Student: The binder covers a surface of a MOSC domain-containing protein from Catenovulum, where an exposed phenylalanine lies among acidic and polar side chains.

The target sequence is MIKAIFIAQQHKQVLSSVRTATCSAGLGIWGDRNFGKTKWPGQNITLIEAEAIEQFNQDYQQNIGWHSTRRNLVTMGISLNHLVGKRFKVGEVELLGVELCEPCQLLAKLLANETVSRAQVMSGFEFSGGLRAQILTDGNIKVGDRFQSLCLE

The starting minibinder is MSEEEKKLEKIAEEIVEYALKTEDEEEFKKFAKEELEKIEDSPEQYRKLRQLIARILGKRVPDWRKNAKLRRNLKGLLQALSEKEYFERQEDQI

Predicted complex (target, then binder):
Amino acid sequence: MIKAIFIAQQHKQVLSSVRTATCSAGLGIWGDRNFGKTKWPGQNITLIEAEAIEQFNQDYQQNIGWHSTRRNLVTMGISLNHLVGKRFKVGEVELLGVELCEPCQLLAKLLANETVSRAQVMSGFEFSGGLRAQILTDGNIKVGDRFQSLCLE
Amino acid sequence: MSEEEKKLEKIAEEIVEYALKTEDEEEFKKFAKEELEKIEDSPEQYRKLRQLIARILGKRVPDWRKNAKLRRNLKGLLQALSEKEYFERQEDQI
């Protein structure tokens, strides 16, 4: 289920929480800083499990918000890792799971502080950094939308 | 799926299965090292293995994030794989 949607018009800008993401196939979310970035599949929309963020907070005694990883879509009750290489629907929008969002030095720099190191951030988001996806059909994704796998075999 | 991808998927499945069963971290490290020796020594192969392990965890191991033994066993392997991979920059997503 989609629990939150975050966008920003410019890189490093404070993210805005929105109720609806307007998606264009191959291009991303309208109004998001990554819209139109098409050099690689999965460059323009990202997802993360809220469970990954909550586990990180528990493991490292942190209190980061769902927006803190700066992924676009926050999910609950779905394994995003299972969707790598698979087609799925969120509401009426069809997507392809392209690859994991691996933890990187930029994410580590963003989240590290006096009580959690960059190395700990990297380790804490192993297999939990989220999913890069490709939008296959135009449409809207809304807070509360459910997931449907199109290729379960 | 290519024959190469099927072999890599089997290796990933064996690694996850052993990580679930093994109580001894050093025994897991020895097993994982032996399995990695079966793989062509290339960053692309290690990246693919990492992706397959994540997919298997997401599909077959509910609540894997709460399994401290599993996460401890896999941590050393994942660090070693990360050292052998080249990561895409995430600056475009920030």

How do they meet?

Tutor: The binder's third and fourth helices gather around target F127, its arginines pair with target acids, and its tail reaches toward target R70. All structures and outcomes here are computed, so experiments might show something different.

Student: The first trial makes the replacements G58->N + F87->H in the binder. What happens?

Tutor: The pair is predicted to be deleterious against the starting baseline. G58 in helix 3 hydrogen-bonds through its backbone to target S79, and F87 in the tail rests against target E102. A side chain at 58 may crowd that close approach, but the variant cannot be placed reliably.

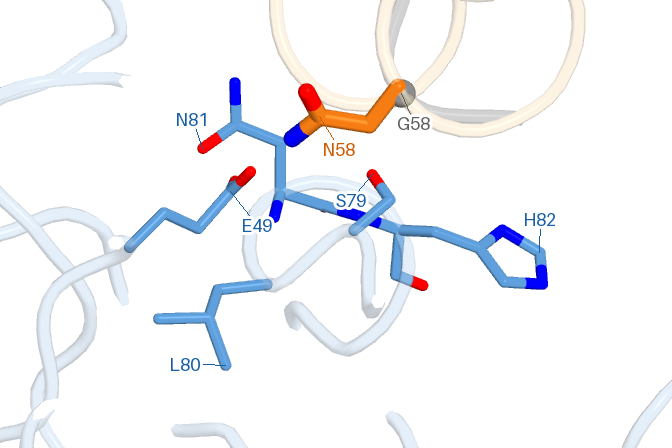
G58->N overlaid on the earlier pose near target S79, N81 and H82, with the old residue gray, the new orange and the target blue. Throughout, dashed lines are the polar contacts of just the one model drawn; the discussion ignores those that don't recur across predictions.

Student: What about A54->N + E91->I?

Tutor: This is predicted to be strongly deleterious. A54 in helix 3 nestles among target N81, L100 and F127, while tail residue E91 only grazes target L106. Asparagine may be too large or polar for that niche, though no dependable pose confirms it.

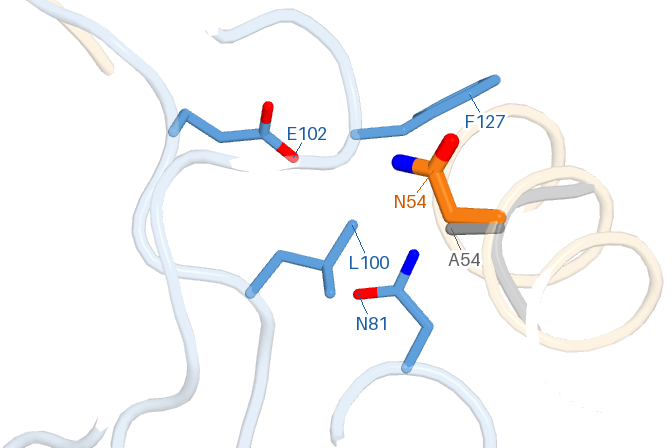
A54->N overlaid on the earlier pose beside target N81, L100 and F127.

Student: And E91->N + D92->Q?

Tutor: The prediction is deleterious. Both replacements remove negative charge from the tail, where D92 forms a salt bridge with target K37 and a hydrogen bond with target Q43. Glutamine cannot preserve the charge pairing, a plausible cost, but its own contacts are uncertain.

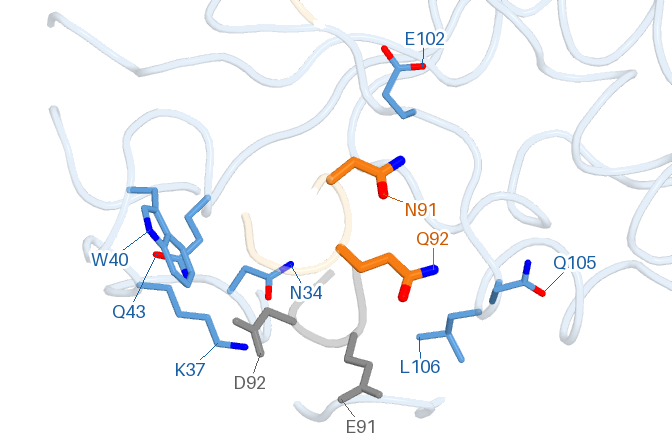
E91->N + D92->Q overlaid on the earlier pose near target K37, Q43 and L106.

Student: How does R65->F + Q93->N fare?

Tutor: It is predicted to be deleterious. Loop residue R65 pairs with target E49 and hydrogen-bonds to target S128, neither of which a phenylalanine side chain can do. In the tail, Q93 bonds to target R33 through its backbone. The new arrangement is unclear, so blaming position 65 is only an inference.

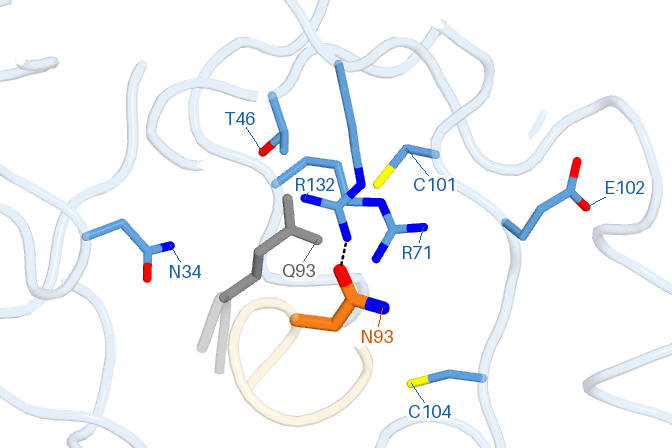
Q93->N with target N34, C104 and R132.

Student: What does A54->S + Q90->E do?

Tutor: A strongly deleterious effect is predicted, with no trustworthy pose. Serine would put a hydroxyl in alanine's largely nonpolar niche. Tail residue Q90 lies against target C104, and glutamate would add negative charge near an acidic patch. Either could be responsible.

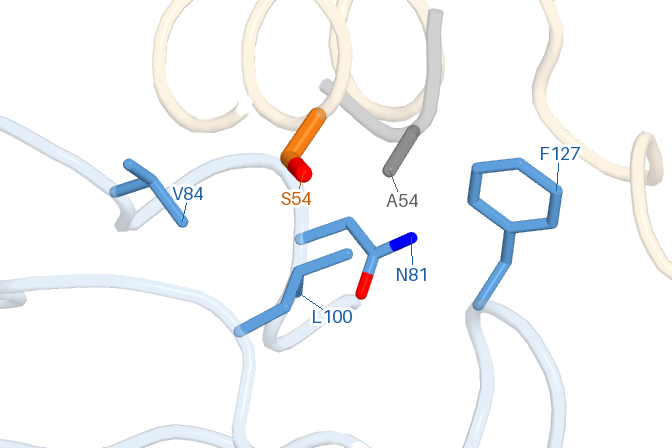
A54->S among target N81, V84, L100 and F127.

Student: And the trial of K59->P + Q90->V?

Tutor: It is predicted to be markedly deleterious. K59 in helix 3 leans on target H82, and proline, lacking a backbone amide hydrogen, may distort that helix. Valine also shortens the side chain that meets target C104. Where either ends up is unresolved.

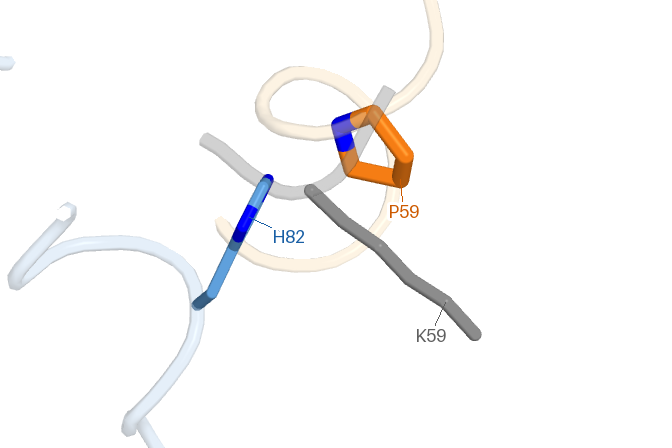
K59->P beside target H82.

Student: What follows from R65->Q + K66->T?

Tutor: These loop replacements are predicted to be strongly deleterious. K66 only brushes target Q55, whereas R65 supplies the salt bridge to target E49. Losing that charge is a reasonable suspect, although the variant has no reliable placement.

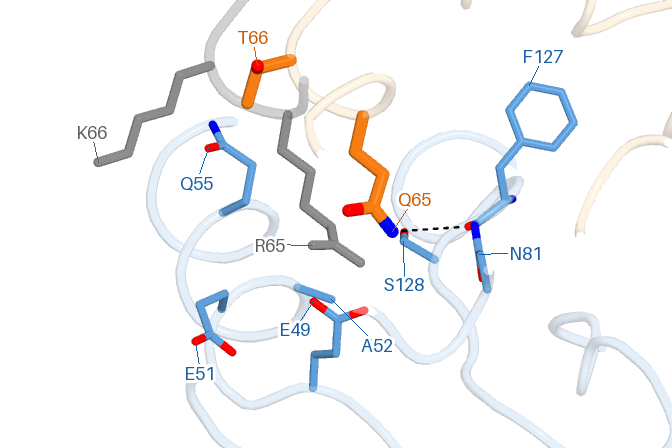
R65->Q + K66->T with target E49, Q55 and S128.

Student: How about K59->L + F87->N?

Tutor: Strongly deleterious, the predictions say. The replacements change the residues lying against target H82 and E102, removing a positive charge and an aromatic ring. With the new contacts undetermined, the cause stays open.

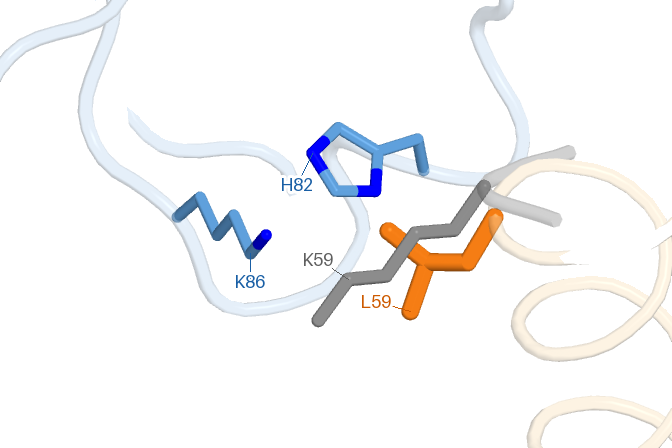
K59->L near target H82 and K86.

Student: And K59->Y + E91->G?

Tutor: That combination is predicted to be deleterious. Tyrosine could in principle stack on target H82 where lysine rests, but no convincing pose emerges. Glycine removes little contact at 91, though it may loosen the tail.

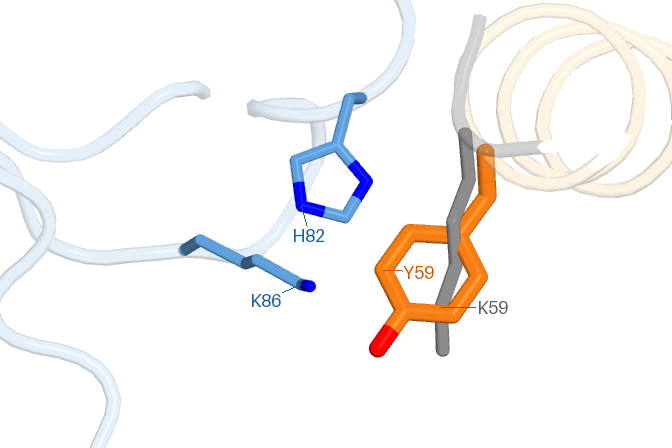
K59->Y near target H82 and K86.

Student: What comes of W64->M + E91->L?

Tutor: The pair is predicted to be highly deleterious. W64, in the loop after helix 3, lies against target F127, and flexible methionine may substitute poorly for its ring. Leucine at 91 might suit target L106, but the complex is too uncertain to show such a contact.

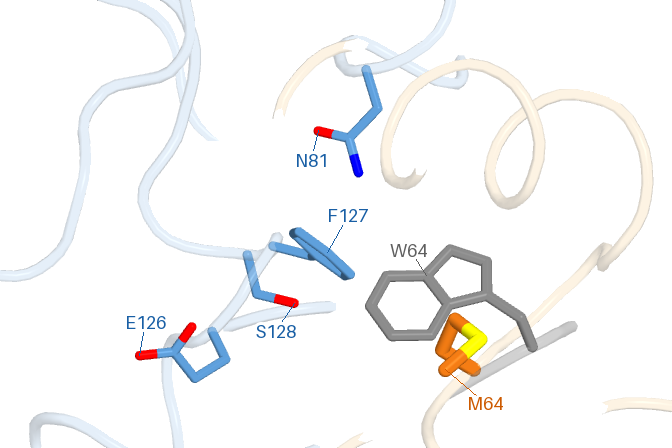
W64->M overlaid on the earlier pose by target N81, F127 and S128.

Student: What about W64->H + K75->L?

Tutor: This is predicted to be strongly beneficial, and it becomes the baseline. H64 gives up tryptophan's packing and only skims target N81, F127 and S128. In helix 4, L75 settles against target S123, which lysine hardly reaches. Binder R65 also gains packing with target S128, and binder R71 a hydrogen bond to the backbone of target G124. A smaller ring and a nonpolar helix face may seat the binder better, but the credit cannot be divided.

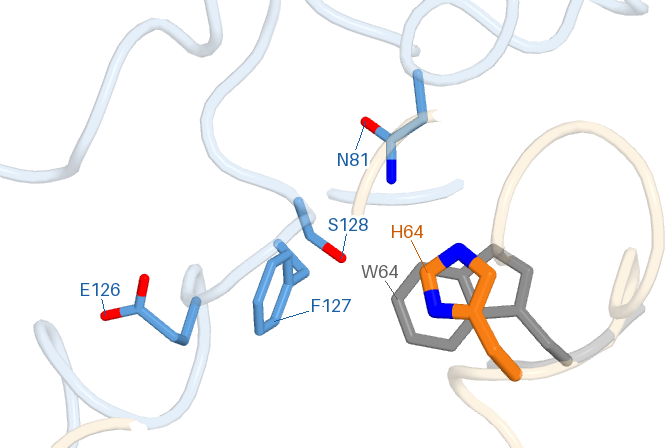
W64->H with target N81, F127 and S128.

Student: On that baseline, what does Q51->N + L57->Q do?

Tutor: These helix 3 replacements are predicted to be strongly beneficial, and both are carried forward. The shorter N51 keeps the hydrogen bond to the backbone of target L100 and the packing with target V84 and E99, though it no longer packs against L100. Q57 trades leucine's contact with target F127 for a hydrogen bond to target N81.

Binder H64 now hydrogen-bonds to target S128 and the backbone of target F127, while tail residues E91 and Q93 lose their contacts with target L106 and R33. Together, the replacements may better match the polar rim around the phenylalanine.

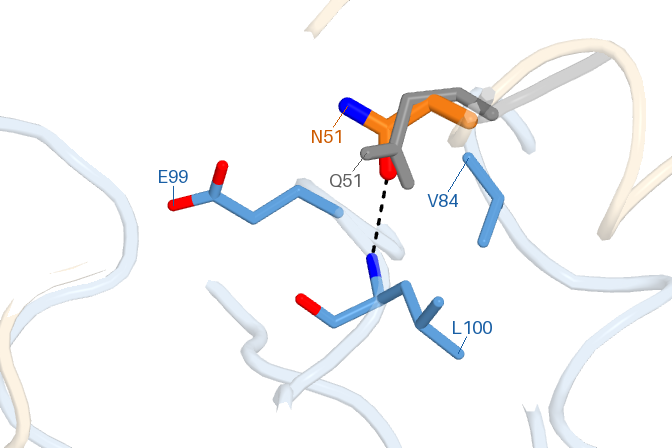
Q51->N beside target V84, E99 and L100.

Student: How does K59->T + L75->T compare?

Tutor: It is predicted to be strongly deleterious against the new baseline. T59 scarcely reaches target H82, and T75 only grazes target S123 and E126, where lysine and leucine respectively pack. Threonine is probably too short, and it suits helices less well. In the tail, R89 also loses its salt bridge to target E126, and Q90 its hydrogen bonds involving target L100 and E102.

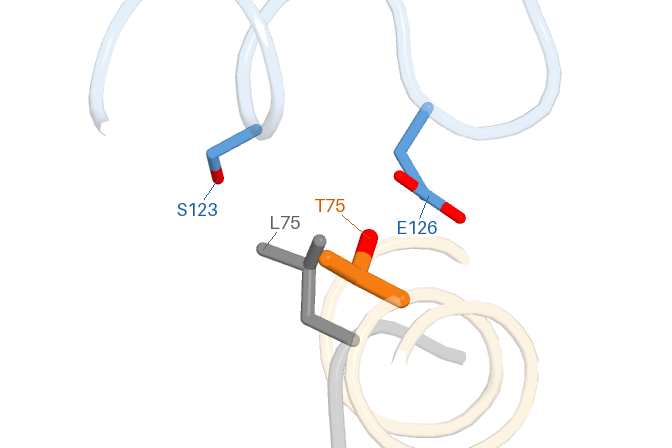
L75->T beside target S123 and E126.

Student: And R55->K + Q93->L?

Tutor: The predicted effect is strongly deleterious. In the baseline, R55 of helix 3 lies along target H82 and V84 and hydrogen-bonds to the latter's backbone. Lysine keeps the charge but makes only glancing contact, suggesting that arginine's reach and bonding geometry matter. L93 exchanges glutamine's hydrogen bond and packing at target Q43 for packing at target C104, and the same R89 and Q90 bonds disappear from the tail.

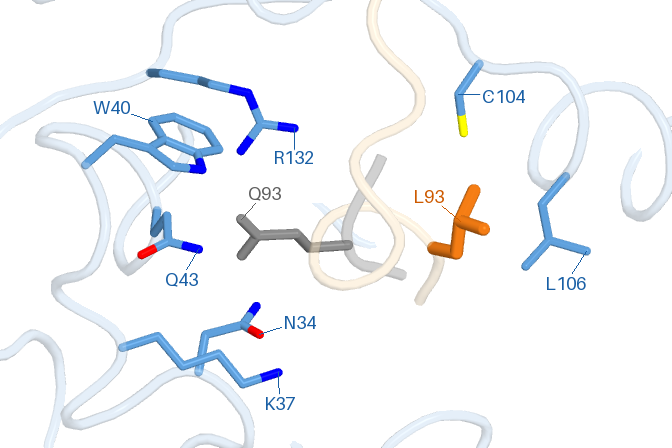
Q93->L with target W40, Q43 and C104.

Student: What happens with R55->L + L78->Q?

Tutor: This trial is predicted to be highly deleterious. L55 loses arginine's hydrogen bond and hardly meets target V84. Q78 in helix 4 still contacts target E126 and F127, but a polar amide probably suits the ring less than leucine does. The binder shifts, separating Q57 from target N81 and K59 from target H82.

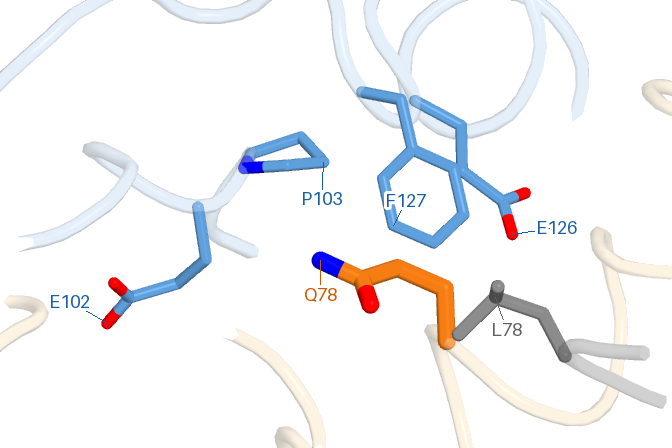
L78->Q near target E102, E126 and F127.

Student: And R71->L + L78->M?

Tutor: A strongly deleterious result is predicted. R71 in helix 4 forms a salt bridge with target D59, whereas leucine finds no lasting partner. M78 retains contact with target E126 and F127, yet the pose moves, pulling A54 off target F127 and L75 off target S123. The salt bridge may help position the helix, although methionine could also contribute to the shift.

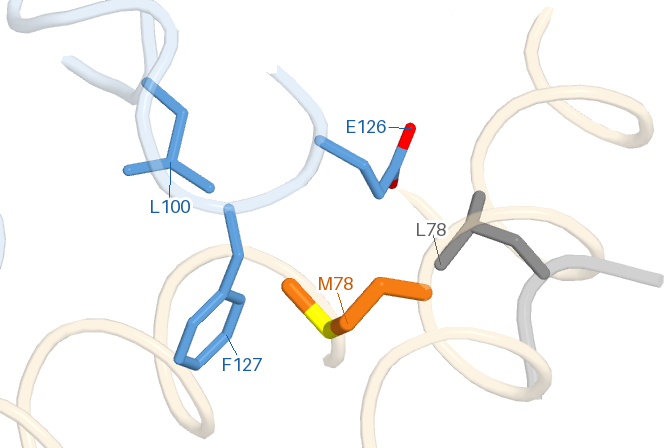
L78->M near target L100, E126 and F127.

Student: Which design is best overall?

Tutor: The one carrying Q51->N + L57->Q + W64->H + K75->L. That set is predicted to be strongly beneficial relative to the start, and the interface is modelled with confidence.

Its sequence is MSEEEKKLEKIAEEIVEYALKTEDEEEFKKFAKEELEKIEDSPEQYRKLRNLIARIQGKRVPDHRKNAKLRRNLLGLLQALSEKEYFERQEDQI

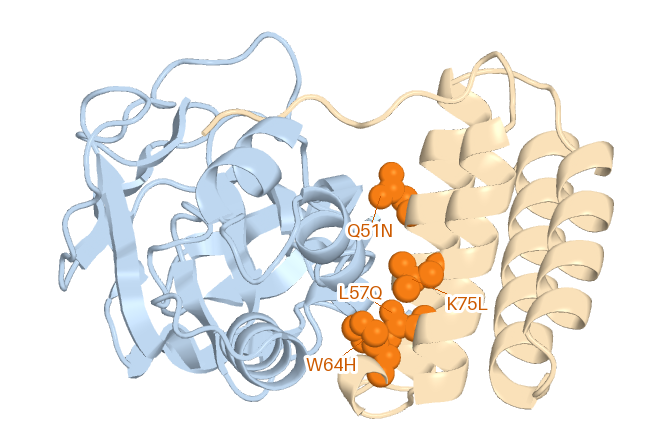
The whole final complex, with the target pale blue, the binder pale orange and side chains that differ from the start as orange spheres.

Student: What does this target want from a binder?

Tutor: The predictions favor nonpolar side chains around target F127, supplied by binder I53, a small A54, L74 and L78, with L75 against target S123 and E126. Around them they favor hydrogen-bonding groups: N51 to the backbone of target L100, R55 to that of target V84, Q57 to target N81, and H64 to target F127 and S128. Binder R50, R65, R71 and R89 pair with target E102, E49, D59 and E126, respectively. Binder K59 covers target H82, while Q90 and I94 attach the tail near target E102 and R70.

The predictions disfavor designs that remove the arginines at 55, 65 or 71, enlarge G58, put polar groups at 54 or 78, shorten L75, or exchange K59 for proline, leucine, tyrosine or threonine. Because every trial pairs two replacements, each of these single-position lessons remains an inference.